Substitutions in an antibody Fv against an Algoriphagus RelE/ParE family toxin

The surface this Fv covers runs from a helical patch of aromatic and aliphatic side chains, across exposed strands, to loops bordered by arginines and lysines. It belongs to a RelE/ParE family toxin from a type II toxin-antitoxin system of Algoriphagus.

Target sequence: MAIQTLQETVNFLRNSWNDGIVDKFYDLVDQKIDRVQDNPNIGFKVKNSQIRRILVHPNISLFYVSKSTQIKILLIWDNRQDPKDLNEKLKNQE

Starting Fv: VH: QVQLQESGPGLVKPSETLSLTCAVSGYSDIGDYYVGWIRQPPGKGLEWIGSIAYGEEPEYNPSLKSRVTISVDTSKNQFSLKLSSVTAADTAVYYCAGSPITYGKDDNWGQGTLVTVSS VL: QSVLTQPPSVSAAPGQKVTISCSGSSSDIDSFGLSWYQQLPGTAPKKLIYDSNKRPSGIPDRFSGSKSGTSATLGITGLQTGDEADYYCGTTDLSFREVFGGGTKLEIK

Modelled complex:
Amino acid sequence: MAIQTLQETVNFLRNSWNDGIVDKFYDLVDQKIDRVQDNPNIGFKVKNSQIRRILVHPNISLFYVSKSTQIKILLIWDNRQDPKDLNEKLKNQE
Amino acid sequence: QVQLQESGPGLVKPSETLSLTCAVSGYSDIGDYYVGWIRQPPGKGLEWIGSIAYGEEPEYNPSLKSRVTISVDTSKNQFSLKLSSVTAADTAVYYCAGSPITYGKDDNWGQGTLVTVSS
Amino acid sequence: QSVLTQPPSVSAAPGQKVTISCSGSSSDIDSFGLSWYQQLPGTAPKKLIYDSNKRPSGIPDRFSGSKSGTSATLGITGLQTGDEADYYCGTTDLSFREVFGGGTKLEIK
Repeated sequence: MAIQTLQETVNFLRNSWNDGIVDKFYDLVDQKIDRVQDNPNIGFKVKNSQIRRILVHPNISLFYVSKSTQIKILLIWDNRQDPKDLNEKLKNQE
Repeated sequence: QVQLQESGPGLVKPSETLSLTCAVSGYSDIGDYYVGWIRQPPGKGLEWIGSIAYGEEPEYNPSLKSRVTISVDTSKNQFSLKLSSVTAADTAVYYCAGSPITYGKDDNWGQGTLVTVSS
Repeated sequence: QSVLTQPPSVSAAPGQKVTISCSGSSSDIDSFGLSWYQQLPGTAPKKLIYDSNKRPSGIPDRFSGSKSGTSATLGITGLQTGDEADYYCGTTDLSFREVFGGGTKLEIK
């Protein structure tokens, strides 16, 4: 599981948050990961791929794949960024 | 260009259910859409009613939560609002709004529809 | 529940500059960005600013946004009579609830 890479990505995206906001954000991520583990197919399926997306927050997406009994977290993404950059980052994760 | 359009009855009697539909055009898959309903009583400010995205649980304004249901029909590119047990306080212009999540980023609002709650 | 507070009104003459404030908790102002909306009389709101300081396509650069701590500010320069409208700030809080300020009426005199 790429929990360590997830934490590094989240820290980069939210550099100016105080500790209280950080804690609440990680709680949201954990809740969403639990939902995905309970039902891997709840995420919106990205075109022409096995990658799925769930929302941690309306502005923040979590991209993952489900393989067998394992969930692999690929990317935490701020939805306000350019979609072209998303496509490039997702190519590098497959 | 993406367009949203509200539809539904403009007059609802007290204690009945207000029911509105928002049709989305110019975008092929509202399954990738974050959508919601906002209302504005005449001469007053904006009040968020609730929002939903595909695969997620809906989220509602706590003051309305016991009376509100929002749902999405991806096959029709539509989403809806039901607000039960209305009173005169529910008279407002009702807007639907939304934006694509993965493949775009532009926000869009409908033109609004006035719903009056009156005997 | 989150609350965003705006002054009820501001006024200025054509060609002048005005600022409109939006106050809230630091999490509402700093966490996921704040949007500003313009509502011309009889029309739906239109987004002017997202992510605190970014403009959607088609919004002129005389509209600007900033934030600091528990406050966000919409700036409008080169005021025109067509800018007379209600202005709202808005955000989505950590509980996924959307919150709007009470609105500020801009009068052009």

Nothing was measured in a lab: the structures are predictions, and each effect is called from a computed assessment of the interface. Numbering is sequential along each chain, with no antibody scheme applied. Binder residues are marked heavy or light, and unmarked residues are the toxin's. Each step modifies the best design so far, the incumbent, which is replaced only when a variant scores above it.

1. Heavy D32N + light S31F is disfavored by the calculation. Light Phe31 rests against Trp17, Ile21 and Phe25, but the backbone hydrogen bond from that position to Trp17 disappears. In CDR-H1, neutral heavy Asn32 only hydrogen bonds to Arg53, where the aspartate made a salt bridge and also touched Phe44. The new aromatic packing apparently cannot cover these losses.

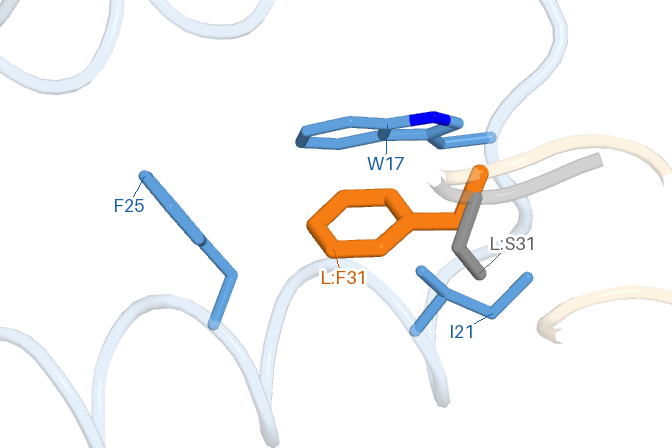
Light S31F, with the old side chain gray, the new one orange, and toxin Trp17, Ile21 and Phe25 blue. Throughout, dashed lines are the polar contacts of just the one model drawn; the text counts only contacts that most of the models share.

2. Light S31A + light L94I scores above the start and becomes the incumbent. In CDR-L3, the leucine only grazed Lys24 and Leu28, whereas isoleucine lies against both, plus Ile21 and Phe25. Light Ala31 keeps the backbone bond to Trp17 and adds packing there. Modest nonpolar side chains seem to fit this helical patch, though the credit cannot be divided.

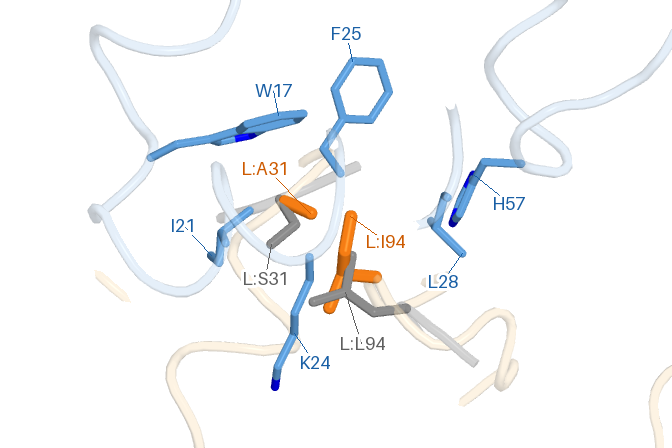
Light L94I and S31A with toxin Trp17, Ile21, Lys24, Phe25 and Leu28.

3. Light F32M + light F96Y is predicted to be tolerated, with no gain to carry forward. Methionine retains the backbone bond to Arg80 but gives up the ring's packing on Trp17, His57, Asn59, Ile60 and Arg80. Tyrosine stays on Val56, His57 and Pro58 while leaving Leu28. The contacts do not explain why this costs so little.

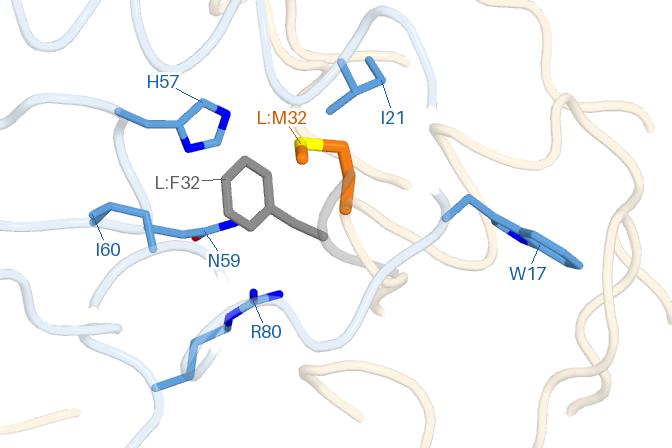
Light F32M with toxin Trp17, His57, Asn59, Ile60 and Arg80.

4. Heavy D32M + heavy T102Y gives a poorer predicted binder. Methionine still touches Phe44 but cannot pair with Arg53. In CDR-H3, tyrosine reaches Leu86, abandoning the threonine's hydrogen bond to Arg53 and contact with Phe63. Heavy Ile101 also leaves Arg53, so the combined retreat from that arginine may be responsible.

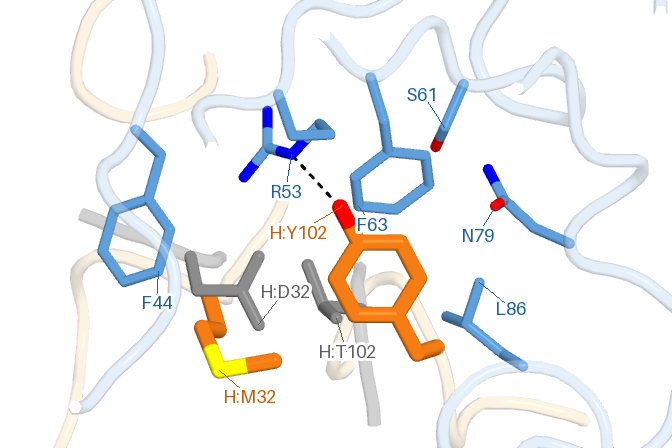
Heavy T102Y and D32M with toxin Phe44, Arg53, Phe63 and Leu86.

5. Heavy T102K + heavy K105H scores below the incumbent. Heavy position 102 moves from Arg53 and Phe63 to Pro83, while heavy position 105 loses Pro83 and finds no stable partner. A lysine is plausibly unwelcome near the positive charge of Arg53.

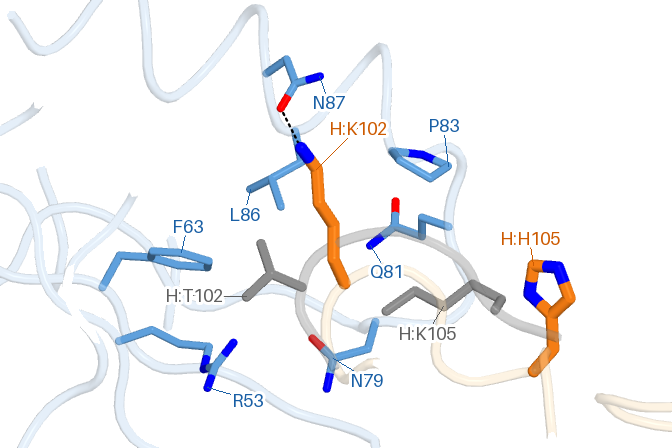
Heavy T102K and K105H with toxin Arg53, Phe63 and Pro83.

6. Heavy I101L + light F32S is predicted to be severely damaging. Leucine preserves the contacts with Arg53 and Leu55 and adds a backbone bond to Asn79. Serine touches only Pro58, vacating the ring's site between Trp17, His57 and Arg80. That makes the light substitution the likelier cause, although it is not tested alone.

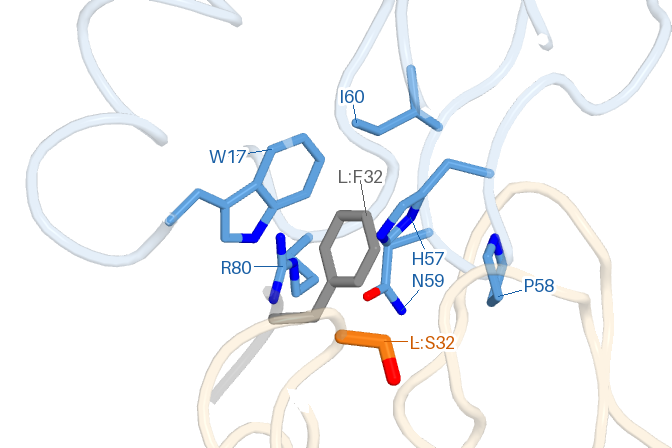
Light F32S with toxin Trp17, His57, Pro58 and Arg80.

7. The calculation disfavors heavy D29I + heavy Y103S. Neither new side chain holds a contact, whereas the aspartate lay against Phe44 and the tyrosine brushed Val46, Pro83 and Asn87. Light Phe32 also slips off Arg80. These small changes offer only a partial explanation.

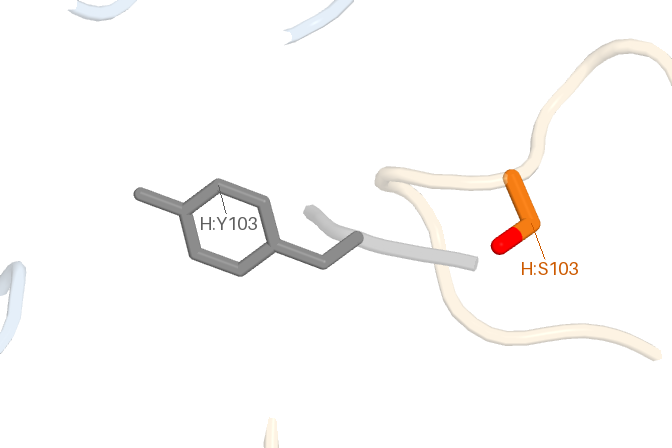
Heavy Y103S, with the old binder laid onto the new pose and no toxin residue near enough to draw.

8. Heavy G31R + light D51E is a poorer predicted binder. Arginine packs against Phe44, which glycine hardly reached, but heavy Asp29 and heavy Asp32 lose that ring, and the latter loses its Arg53 salt bridge. In CDR-L2, glutamate touches Arg80 without the aspartate's salt bridge, suggesting that one extra methylene misplaces the charge.

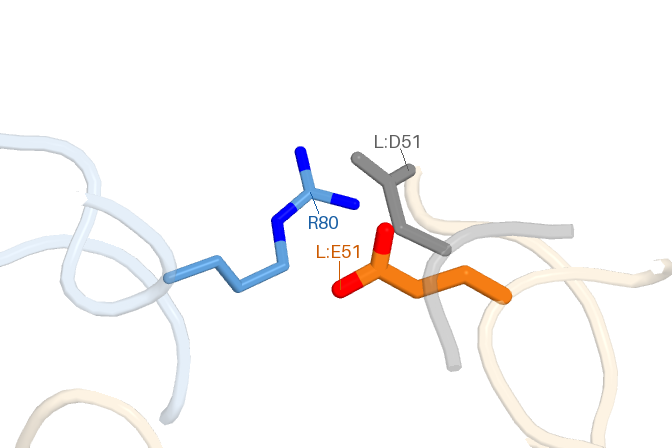
Light D51E with toxin Arg80.

9. Heavy G31Q + heavy E56T scores below the incumbent. Glutamine gains Phe44 as heavy Asp29 loses it, and heavy Asp32 again parts from Arg53. In CDR-H2, the glutamate paired with Lys32 and Arg35 and hydrogen bonded to the Leu55 backbone, while threonine merely touches Ile54. Heavy Glu57 and heavy Glu59 take over those two salt bridges, apparently without making up the difference.

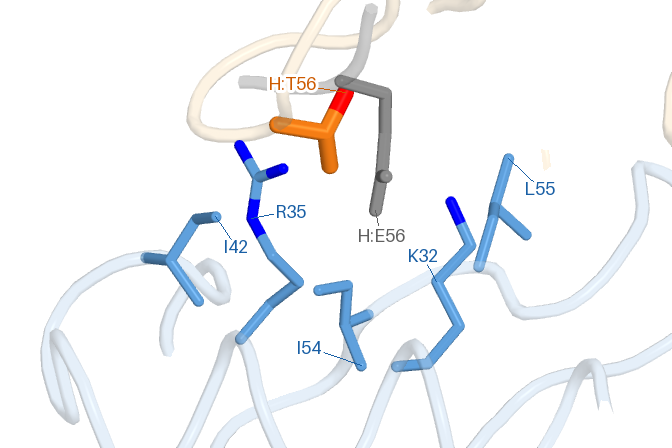
Heavy E56T with toxin Lys32, Arg35, Ile54 and Leu55.

10. Light G33A + light F96Y is strongly disfavored by the calculation. Tyrosine keeps the phenylalanine's contacts and adds a hydrogen bond to the Val56 backbone. The alanine methyl meets Arg80, while CDR-L1 loses polar links to Trp17, Asn18 and Lys24. Since the tyrosine is tolerated in step 3, suspicion falls on removing a glycine that the loop may need for its shape.

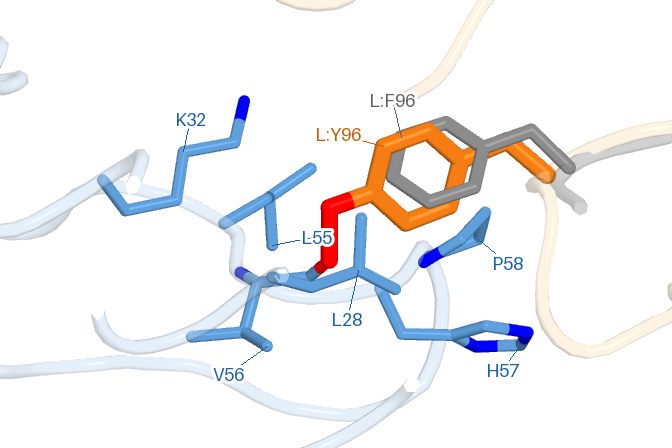
Light F96Y with toxin Leu28, Val56, His57 and Pro58.

11. Heavy G55F + heavy E56M is predicted to be damaging. Phenylalanine covers Ile42, Gly43 and Phe44, where glycine made little contact, and methionine lies along Ile54 and Leu55. Neighboring glutamates again pick up Lys32 and Arg35. As in step 9, the hydrogen bond to the Leu55 backbone is gone, and extra hydrophobic contact seems a poor replacement.

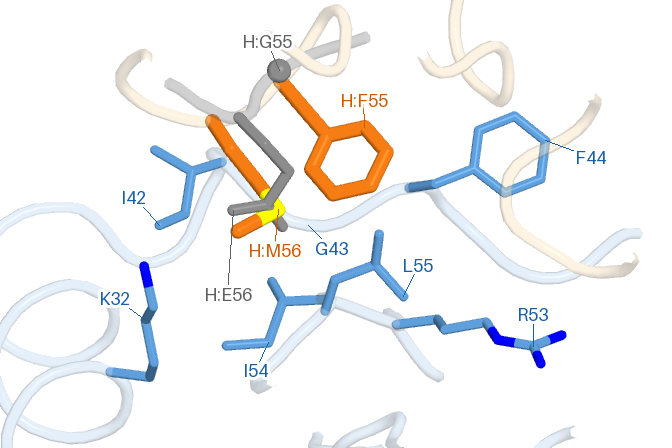
Heavy E56M and G55F with toxin Lys32, Ile42, Phe44, Ile54 and Leu55.

12. Heavy T102L + light F96S is predicted to be advantageous and becomes the incumbent. Leucine trades Arg53 and Phe63 for Asn79, and serine keeps only Pro58, releasing Leu28, Val56 and His57. The gain may lie next door, where heavy Tyr103 now forms a backbone-to-backbone hydrogen bond with Asn79 and rests on Arg80. Heavy Tyr34 also gains Leu55. Either substitution could be enabling this fit.

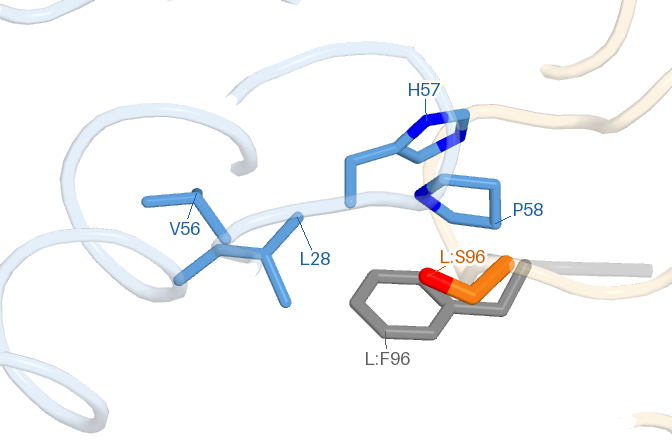
Light F96S with toxin Leu28, Val56, His57 and Pro58.

13. Light F32I + light D51E scores far below the new incumbent. Isoleucine gains a backbone bond to Arg80 but, of the ring's packing partners, retains only Trp17. Glutamate again fails to make the Arg80 salt bridge, and light Ala31 loses its bond to Trp17. Both substitutions may disturb the fit around Arg80.

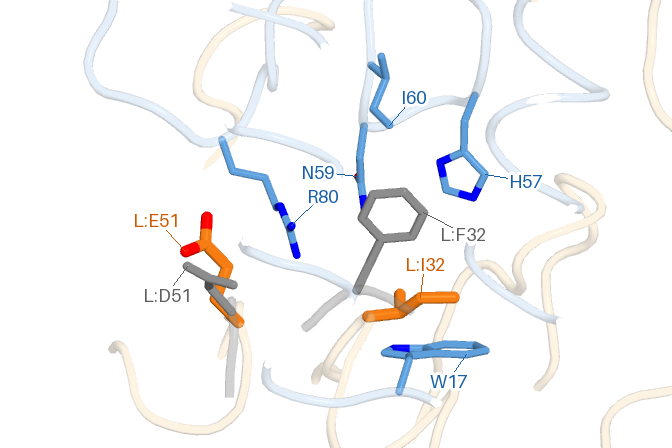
Light F32I and D51E with toxin Trp17, His57, Asn59, Ile60 and Arg80.

14. Heavy E57I + light D28N scores about level with the incumbent, which stays. Isoleucine packs against Arg35 in place of a salt bridge, and asparagine drops the pairing with Lys24. Light Ser27 also loses its hydrogen bond to Asn18. These polar links look dispensable, perhaps because water competes well for them.

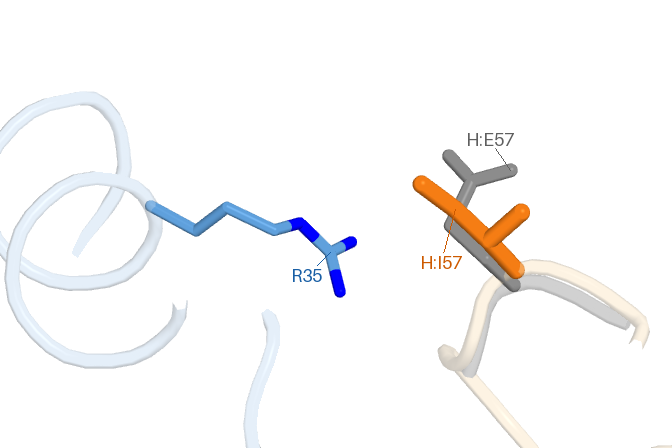
Heavy E57I with toxin Arg35.

15. Heavy Y34V + heavy Y103M is a much poorer predicted binder. Heavy Tyr34 spanned Leu55 and Pro58, but valine scarcely reaches Leu55. Methionine keeps the Asn79 backbone bond and Pro83 while losing Arg80, Gln81 and Asp82. Either missing ring could account for the drop on this evidence.

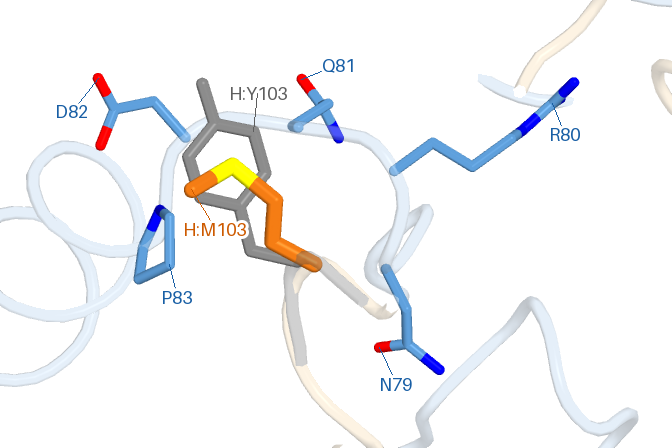
Heavy Y103M with the toxin stretch from Asn79 to Pro83.

16. Heavy Y103G + light D30L is predicted to be neutral and is not kept. Light Asp30 only skimmed Ser16 and Trp17, and leucine finds no partner. Glycine sheds all the tyrosine's packing yet preserves the Asn79 backbone bond. This suggests the main chain matters most here, and points to heavy Y34V as the larger problem in step 15.

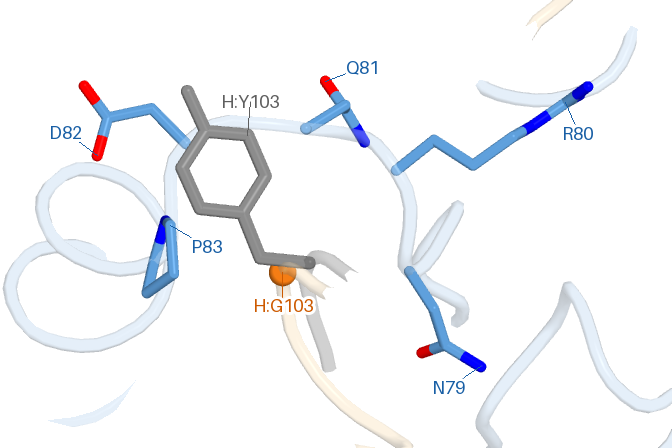
Heavy Y103G with toxin Asn79, Arg80, Gln81, Asp82 and Pro83.

17. Heavy I101T + heavy Y103K is disfavored by the calculation. Threonine still touches Arg53 and Leu55, though with less nonpolar surface. Lysine loses both the loop packing and the Asn79 backbone bond that glycine kept, possibly because its charge sits badly near Arg80.

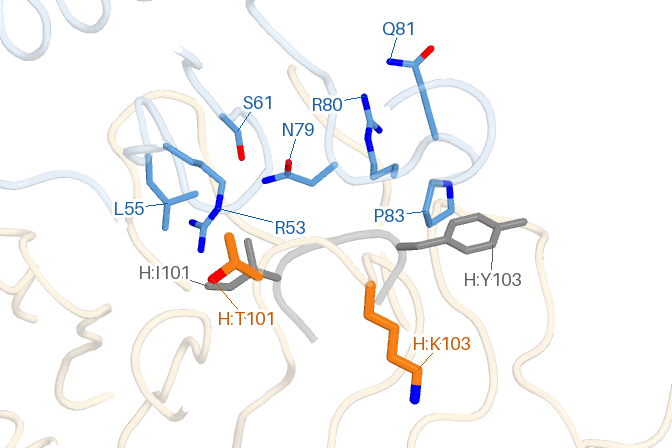
Heavy I101T and Y103K with toxin Arg53, Leu55, Asn79 and Arg80.

The best design is the one from step 12, carrying heavy T102L + light S31A + light L94I + light F96S. It scores far above the start, and its interface is predicted with moderate confidence.

Final Fv: VH: QVQLQESGPGLVKPSETLSLTCAVSGYSDIGDYYVGWIRQPPGKGLEWIGSIAYGEEPEYNPSLKSRVTISVDTSKNQFSLKLSSVTAADTAVYYCAGSPILYGKDDNWGQGTLVTVSS VL: QSVLTQPPSVSAAPGQKVTISCSGSSSDIDAFGLSWYQQLPGTAPKKLIYDSNKRPSGIPDRFSGSKSGTSATLGITGLQTGDEADYYCGTTDISSREVFGGGTKLEIK

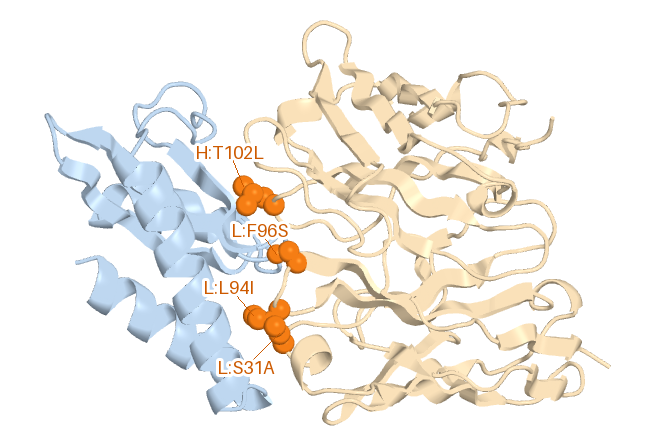
The final complex, with the toxin pale blue, the Fv pale orange, and side chains that differ from the start as orange spheres.

Because substitutions came in pairs, the preferences at single positions are inferences. On the light chain, the predictions favor compact nonpolar residues on the helical patch: light Ala31 on Trp17, and light Ile94 on Ile21, Lys24 and Phe25. Near Arg80 they favor light Gly33, the short acid light Asp51, and light Phe32, where methionine is the only tolerated replacement seen. Light position 96 can be small, at least alongside heavy Leu102.

On the heavy chain, they favor the ring of heavy Tyr34 over Leu55 and Pro58, heavy Glu56 reaching both Lys32 and the Leu55 backbone, and aliphatic residues at heavy 101 and 102, with the backbone of heavy 103 paired to Asn79. They argue against new lysines at heavy 102 or 103, enlarging heavy Gly31, removing the charge of heavy Asp32, and putting serine or isoleucine at light 32.